# Substitutions in a nanobody modelled against a bacterial FCP1 homology domain protein

## The starting design

The starting design is a 117-residue nanobody that sits across several loops and an adjoining helix of its target, a bacterial FCP1 homology domain-containing protein. All structures and binding outcomes here are computed, and none comes from an experiment.

Target sequence: MNIFFDVDDTLITWDVKLRPDVVDVFKKLREDGHTIYLWSGYGPRWEVVRRFDLHEHIVDCFWKPLYDHHERLPELKVPFVPDFVIDDHVEIVNAFGGIHIVPASDNFQDDKEMWRVYEAIVAHAANLDASTAASDG

Starting nanobody: QVQLQESGGGLVQPGGSLRLSCAASGSTSNIIKTGWYRQAPGKQRELVAAIDIFGRTKYADSVKGRFTISRDNAKNTVYLQMNSLKPEDTAVYYCTALARGETDPYWGQGTQVTVSS

Predicted starting complex, target first:
Amino acid sequence: MNIFFDVDDTLITWDVKLRPDVVDVFKKLREDGHTIYLWSGYGPRWEVVRRFDLHEHIVDCFWKPLYDHHERLPELKVPFVPDFVIDDHVEIVNAFGGIHIVPASDNFQDDKEMWRVYEAIVAHAANLDASTAASDG
Amino acid sequence: QVQLQESGGGLVQPGGSLRLSCAASGSTSNIIKTGWYRQAPGKQRELVAAIDIFGRTKYADSVKGRFTISRDNAKNTVYLQMNSLKPEDTAVYYCTALARGETDPYWGQGTQVTVSS
């Protein structure tokens, strides 16, 4: 799947600290055969990719459509509809399908959200495989 | 370069109100979000409220319904209206801003808020 992560409050805190388990989850997603993209209403966040050395995981960074979501993808040079999105804003998840993530906080102590997101992606991929097998029938 | 100056802190009774101001100067056209952090002695600093260039706001659960963040673009100033203040709101409050393309926020010097009980 082509998986899109929001950046601010999804992968990083407000003061630009990397959320727990981001790198480990990105590695697992790549091992599972997924492609990972970032997008943000503030523009392509390549500075975050550089800051946290995420280049081996991230295929591209885009502007995120904050309104007219599907219609604005070509204007923002997003080449396809995301298969699954992770965002702390529920309106983006509702528009594209995916999972809402609790916004990153200053307290990393029990933050397991990245692994909860990984499990949701695994479950979604399993449902797609089951649906594809049924359609062949 | 962006400089941030807080004002409006002080001593207030429980249940009282204060309005903090954060005036931004310098290269302010690239600021994408501005917020307020607070830090009490012996505690980690925490995000209290934030507002972005689209007017979207965010609040810590402990202040929802009591604090309101707003922006005056003509004055390059962000405000934090603090109502129904409690002793646990006592802290140094810092204005902070992030500019587009940067990963290091700018920070003000802080303003003390003391809620005496």

Numbering runs sequentially along each chain, without an antibody numbering scheme. Nanobody K33, Y37, L47, A50 and T96 surround target W14, while nanobody I32, D52, I53 and F54 gather around target Y42. Salt bridges join nanobody K33, K58 and D104 to target D8, D9 and R51, respectively. Each mutant is made from, and compared with, the incumbent, meaning the best design so far.

## D52F/A97L

D52F/A97L is predicted to be very harmful. In CDR2, D52 hydrogen bonds to and packs against target Y42, while A97 in CDR3 only grazes target W14. The mutant cannot be placed reliably on the target. Lost hydrogen bonding or added bulk could be responsible, and the pair is dropped.

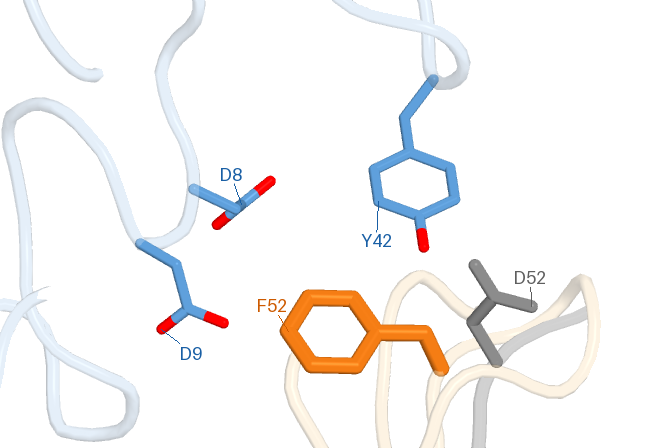
D52F near target D8, D9 and Y42, with the old side chain gray, the new one orange and target residues blue, as in all close-ups. Each close-up shows one of several predicted models, with close polar atoms joined by dashes; the text follows the consensus of the predictions, so the two can differ.

## L98Q

Computed binding goes down with L98Q. This CDR3 leucine packs against target V16, whereas glutamine hydrogen bonds to target R45 and the W14 backbone. The nanobody's G101 backbone also gains a bond to target E47. The new bonds apparently do not repay the loss of a nonpolar side chain, perhaps because polar groups must shed water to form them. L98 stays.

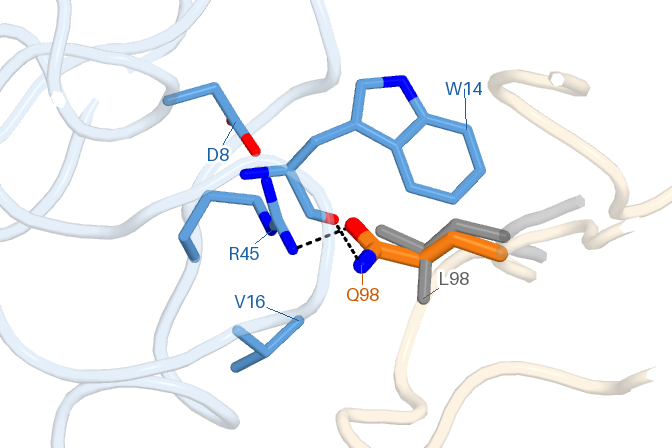
L98Q with target D8, W14, V16 and R45.

## R56Y/G101F

R56Y/G101F is more likely to bind, by the model, and becomes the incumbent. In CDR2, R56 rests against target H89, while the new tyrosine only brushes target E91. CDR3 position 101 skims target E47 both before and after. These sparse contacts do not explain the gain, and neither substitution can be credited alone.

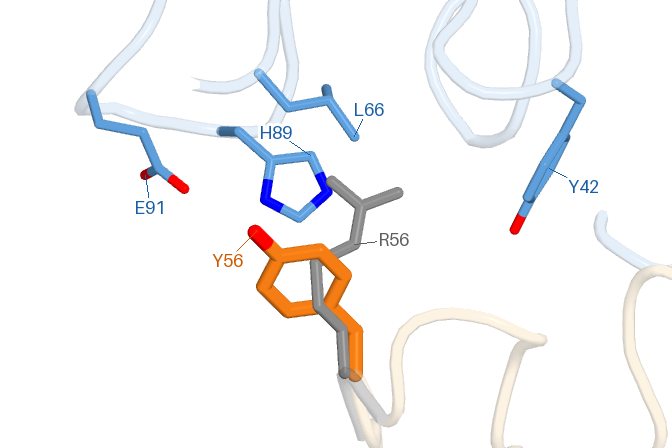
R56Y with target Y42, L66, H89 and E91.

## F54H

The predicted effect of F54H is positive. Histidine keeps this CDR2 position packed against target G41, Y42 and L66, and adds a hydrogen bond to the G41 backbone. A ring that offers a polar nitrogen without giving up its packing probably suits this loop. H54 is carried forward.

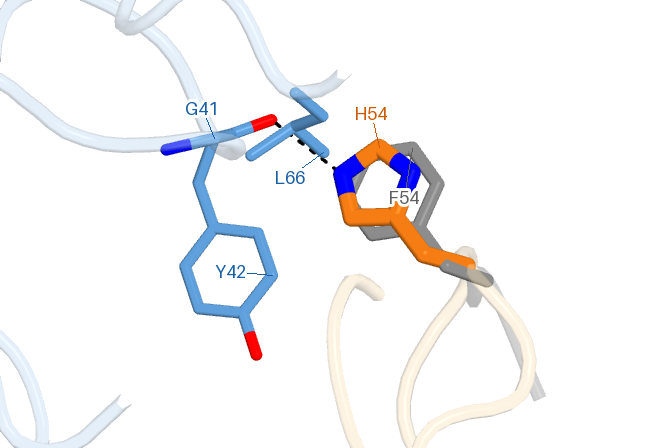
F54H with target G41, Y42 and L66.

## I32T

I32T scores far below the incumbent. Both side chains at this CDR1 position pack against target Y42, but neighbouring K33 loses a hydrogen bond to the target W14 backbone that it makes in the incumbent. The smaller, more polar threonine may support the loop less well, although the contacts hardly account for so large a drop. I32 stays.

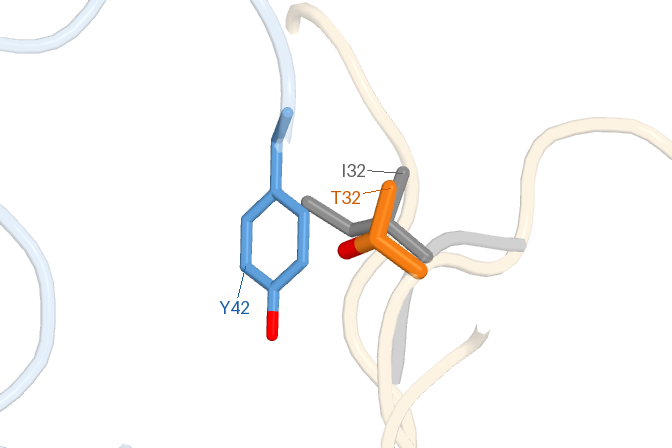
I32T beside target Y42.

## P105L

P105L is predicted to be helpful. The CDR3 proline packs against target D15, and leucine reaches both D15 and W14. Extra nonpolar contact with the tryptophan is a plausible cause, though removing proline also frees the backbone. The incumbent now carries R56Y/F54H/G101F/P105L.

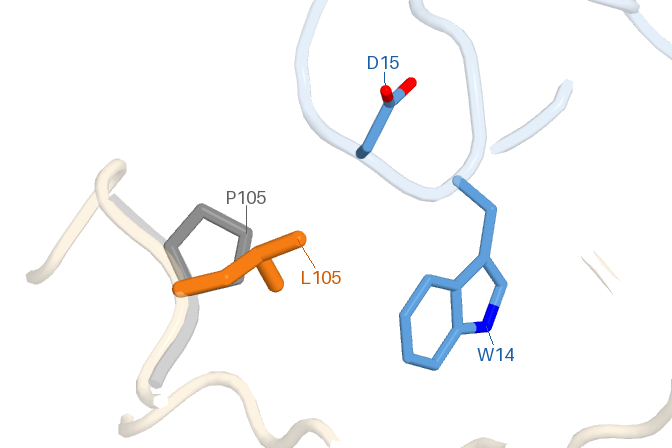
P105L with target W14 and D15.

## G35V

With G35V, computed binding goes down sharply. Valine presses against target W14, which this CDR1 glycine scarcely reaches, and nanobody K58 also gains contact with it. However, nanobody Y37 and T96 lose their packing on W14, and K33 loses its bond to that residue's backbone. Glycine probably leaves room that the tryptophan needs, and it is retained.

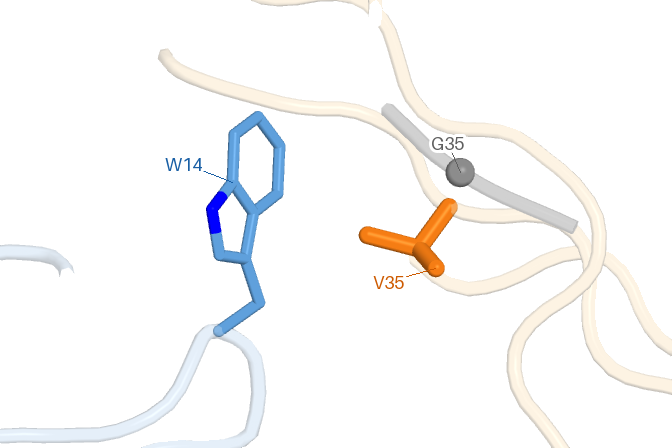
G35V beside target W14.

## T103E/L105N

T103E/L105N is much less likely to bind, by the model. In CDR3, T103 packs against target V16, E47, V48 and R51, and hydrogen bonds to R51 through both side chain and backbone. Glutamate keeps only the backbone bond, while N105 nearly lets go of target W14 and D15.

Nanobody K33 and R100 find new contacts, but K33's bond to the target W14 backbone and T96's packing on W14 disappear. Either substitution could be responsible, and neither is kept.

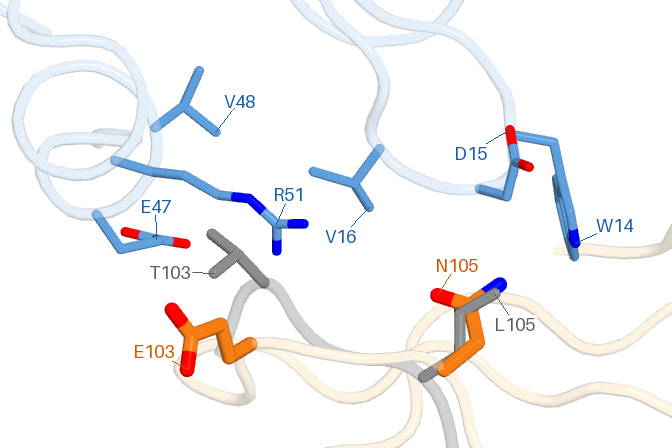
T103E/L105N with target W14, D15, V16, E47, V48 and R51.

## E102D/L105I

The predicted effect of E102D/L105I is negative. Either acid at CDR3 position 102 is only marginally in contact with target R45 and E47, and isoleucine, like leucine, packs against target W14 and D15. The contacts leave the decline unexplained, and the incumbent stands.

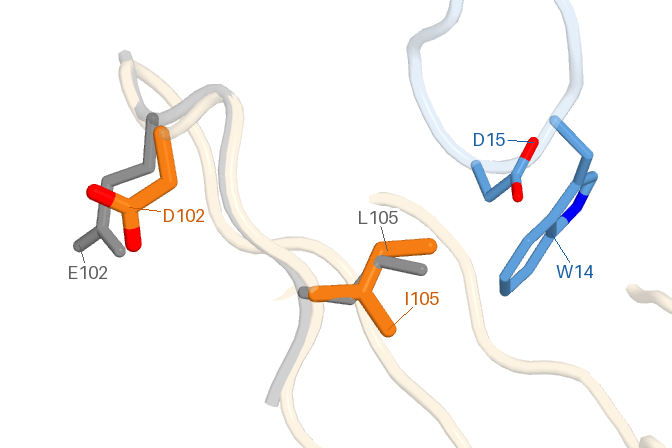
E102D/L105I, with target W14 and D15 drawn.

## R100Q

R100Q is predicted to be harmless, with no clear gain. Glutamine preserves the CDR3 arginine's hydrogen bond to the target Y42 backbone, suggesting that positive charge is dispensable here. Nanobody L98 loses its packing on target V16 at no evident cost, so that contact alone may not explain leucine's value. R100 remains.

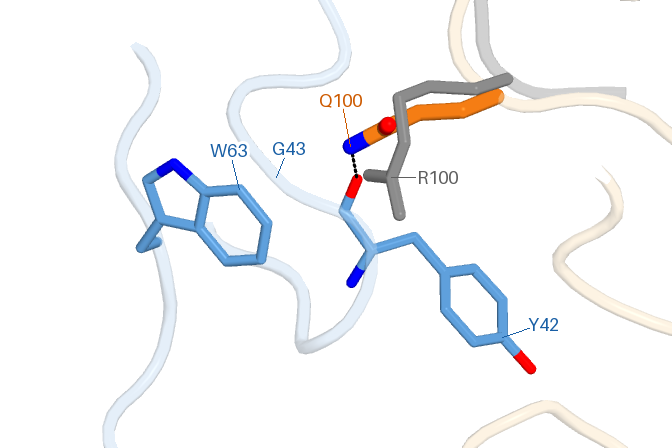
R100Q with target Y42, G43 and W63.

## D52W

D52W scores far below the incumbent and is discarded. The aspartate that hydrogen bonds to target Y42 gives way to a large ring, and no dependable binding arrangement emerges. This substitution is made alone, so a change at position 52 is enough to upset the modelled complex, plausibly through crowding and the missing bond.

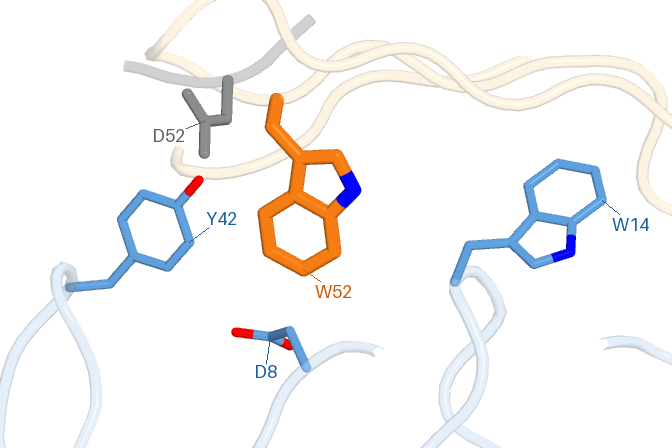
D52W with target D8, W14 and Y42.

## A50I/I53L

A50I/I53L is predicted to be harmful. Both CDR2 positions keep their partners, target W14 for position 50 and target Y42 for position 53. Nanobody Y56, which packs against target H89 in the incumbent, loses that contact. Altered side-chain shapes may shift the loop, but their effects cannot be separated. Both are dropped.

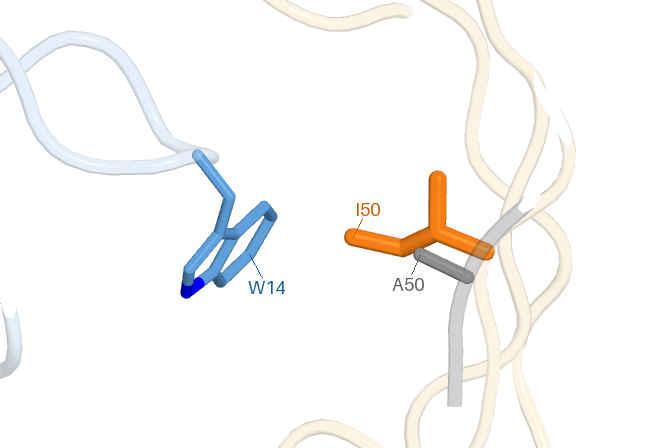
A50I beside target W14.

## D52Y/T103D

Computed binding goes down steeply with D52Y/T103D. The pair replaces both the aspartate bonded to target Y42 and the threonine nestled against target V16 and the R51 helix. The model cannot settle on a placement, as with the other aromatics at position 52, so the effect of T103D itself is unknown. The incumbent is unchanged.

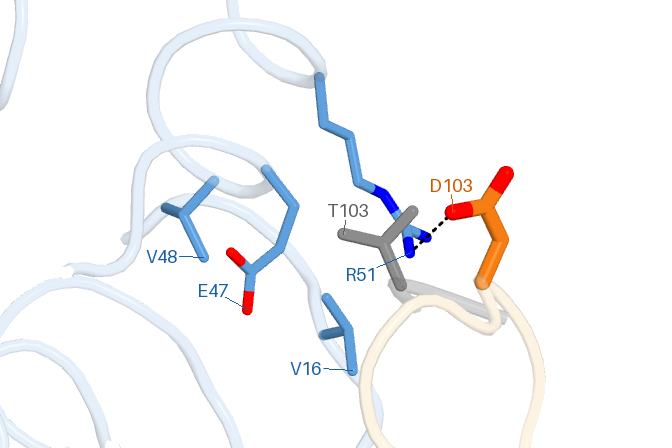
T103D with target V16, E47, V48 and R51.

## H54F/L105F

H54F/L105F is less likely to bind, by the model. Restoring F54 preserves the packing but removes the hydrogen bond to the target G41 backbone. F105 adds target V16 to its W14 and D15 contacts, while nanobody L98 loses V16 and K33 gains target Y42. The decline agrees with the earlier preference for H54, leaving the effect of F105 uncertain. Neither is adopted.

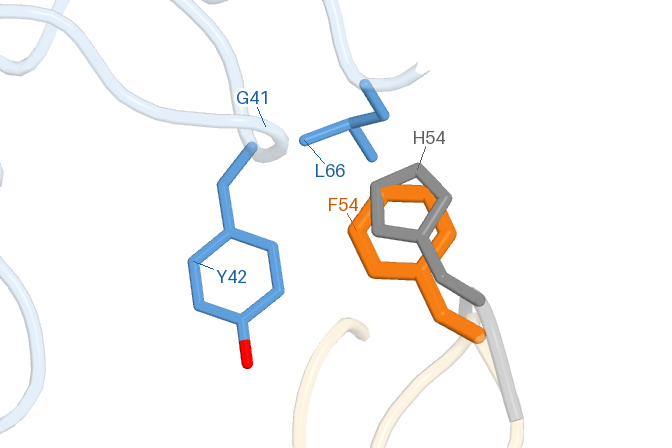
H54F with target G41, Y42 and L66.

## Y56Q

The predicted effect of Y56Q is neutral. Tyrosine packs against target H89, whereas glutamine makes only glancing contact. That packing therefore seems to contribute little, and Y56 stays by default.

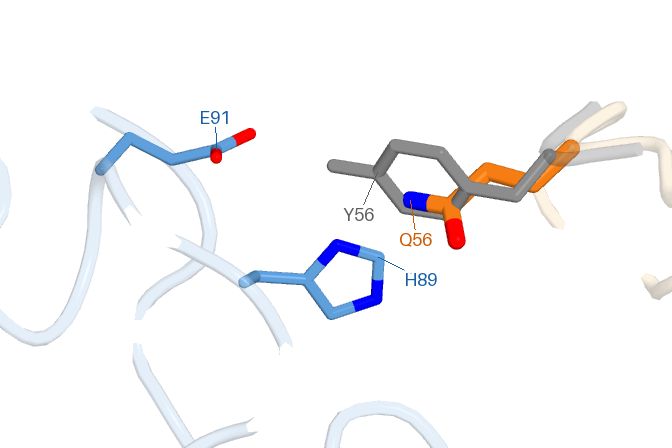
Y56Q with target H89 and E91.

## T34N/F101L

T34N/F101L scores about level with the incumbent and does not replace it. CDR1 position 34 grazes target W14 with either side chain. F101 brushes target E47 and R50, and leucine brushes only E47. Such light contact fits the apparent tolerance of this pair.

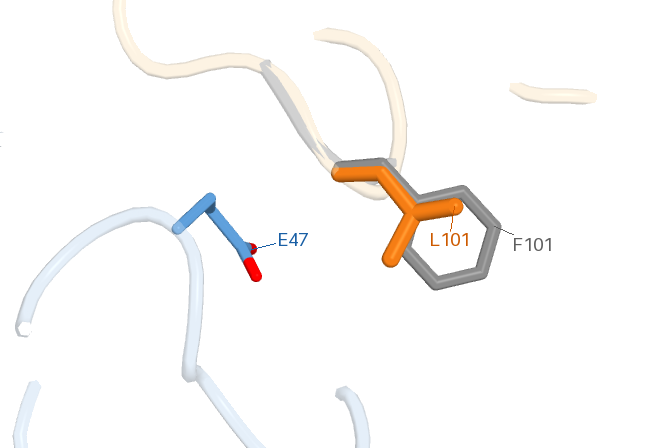
F101L beside target E47.

## K33L/A50I

K33L/A50I is predicted to be strongly harmful and is set aside. K33 forms a salt bridge with target D8, hydrogen bonds to the target W14 backbone and, like A50, packs against W14. The mutant has no trustworthy placement. Leucine can make neither of lysine's polar interactions, a likely cost, but A50I may also contribute.

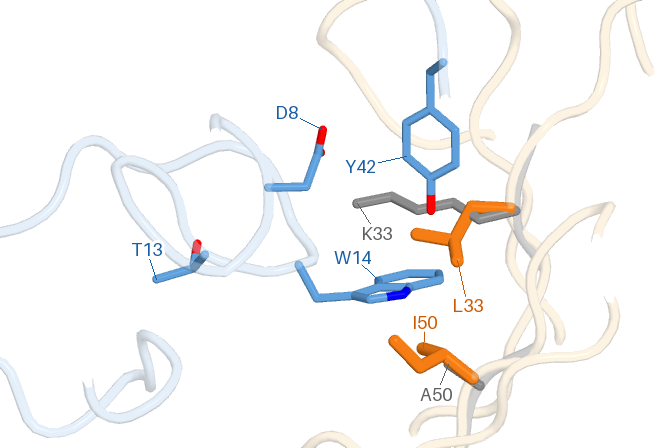
K33L/A50I laid onto the incumbent's pose, with target D8, T13, W14 and Y42.

## L98M/T103K

For L98M/T103K, the predicted effect is strongly negative. Methionine packs against target W14 instead of V16. Lysine keeps packing and backbone bonding with target R51, but loses threonine's side-chain bond and its contacts with target V16, E47 and V48.

Nanobody Y56 gains a bond to target E91 and K33 gains packing on target D8 and Y42, yet T96's packing on W14 and K33's bond to its backbone vanish. As with glutamate, a long charged side chain may fit position 103 poorly, though neither is tested alone. The pair is not kept.

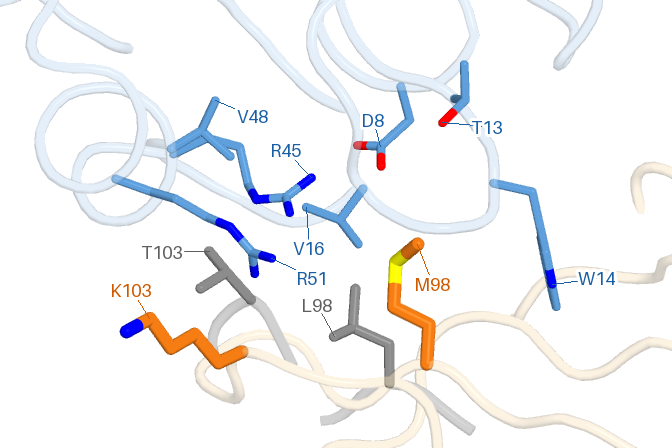
L98M/T103K with target D8, T13, W14, V16, R45, V48 and R51.

## The resulting design

The best design overall is F54H/R56Y/G101F/P105L. It is far more likely to bind than the starting nanobody, by the model, and its interface is predicted with confidence.

Final nanobody: QVQLQESGGGLVQPGGSLRLSCAASGSTSNIIKTGWYRQAPGKQRELVAAIDIHGYTKYADSVKGRFTISRDNAKNTVYLQMNSLKPEDTAVYYCTALARFETDLYWGQGTQVTVSS

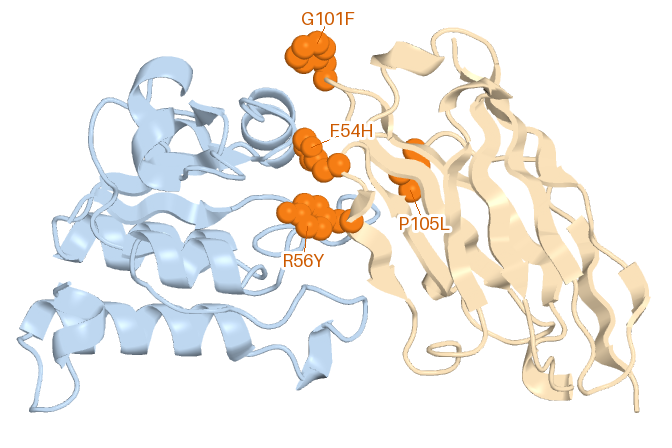
The final complex, with the target pale blue, the nanobody pale orange and side chains that differ from the start as orange spheres.

## What the target wants from a binder

The predictions favor a nonpolar cradle for target W14, built from nanobody Y37, L47, A50, T96 and L105, with G35 leaving space. Beside it, K33 supplies a long, positively charged side chain that reaches target D8 and the W14 backbone, and K58 pairs with target D9. Around target Y42, the favored set is nonpolar I32 and I53, a small hydrogen-bonding D52, and H54, whose ring both packs and bonds to the target G41 backbone.

Toward target V16 and the helix, the models favor nonpolar L98, compact polar T103 and acidic D104 opposite target R51. Nanobody positions 34, 56, 100 and 101 appear to tolerate the alternatives tried in the later mutants.

The predictions argue against aromatics at nanobody position 52, added bulk at 35, and polar replacements at 32 or 98. Less certainly, since the evidence comes from pairs, they disfavor removing K33 or placing a charge at 103. New contacts are a poor guide by themselves, because several mutants gain them while loosening the hold on target W14, and their computed binding falls.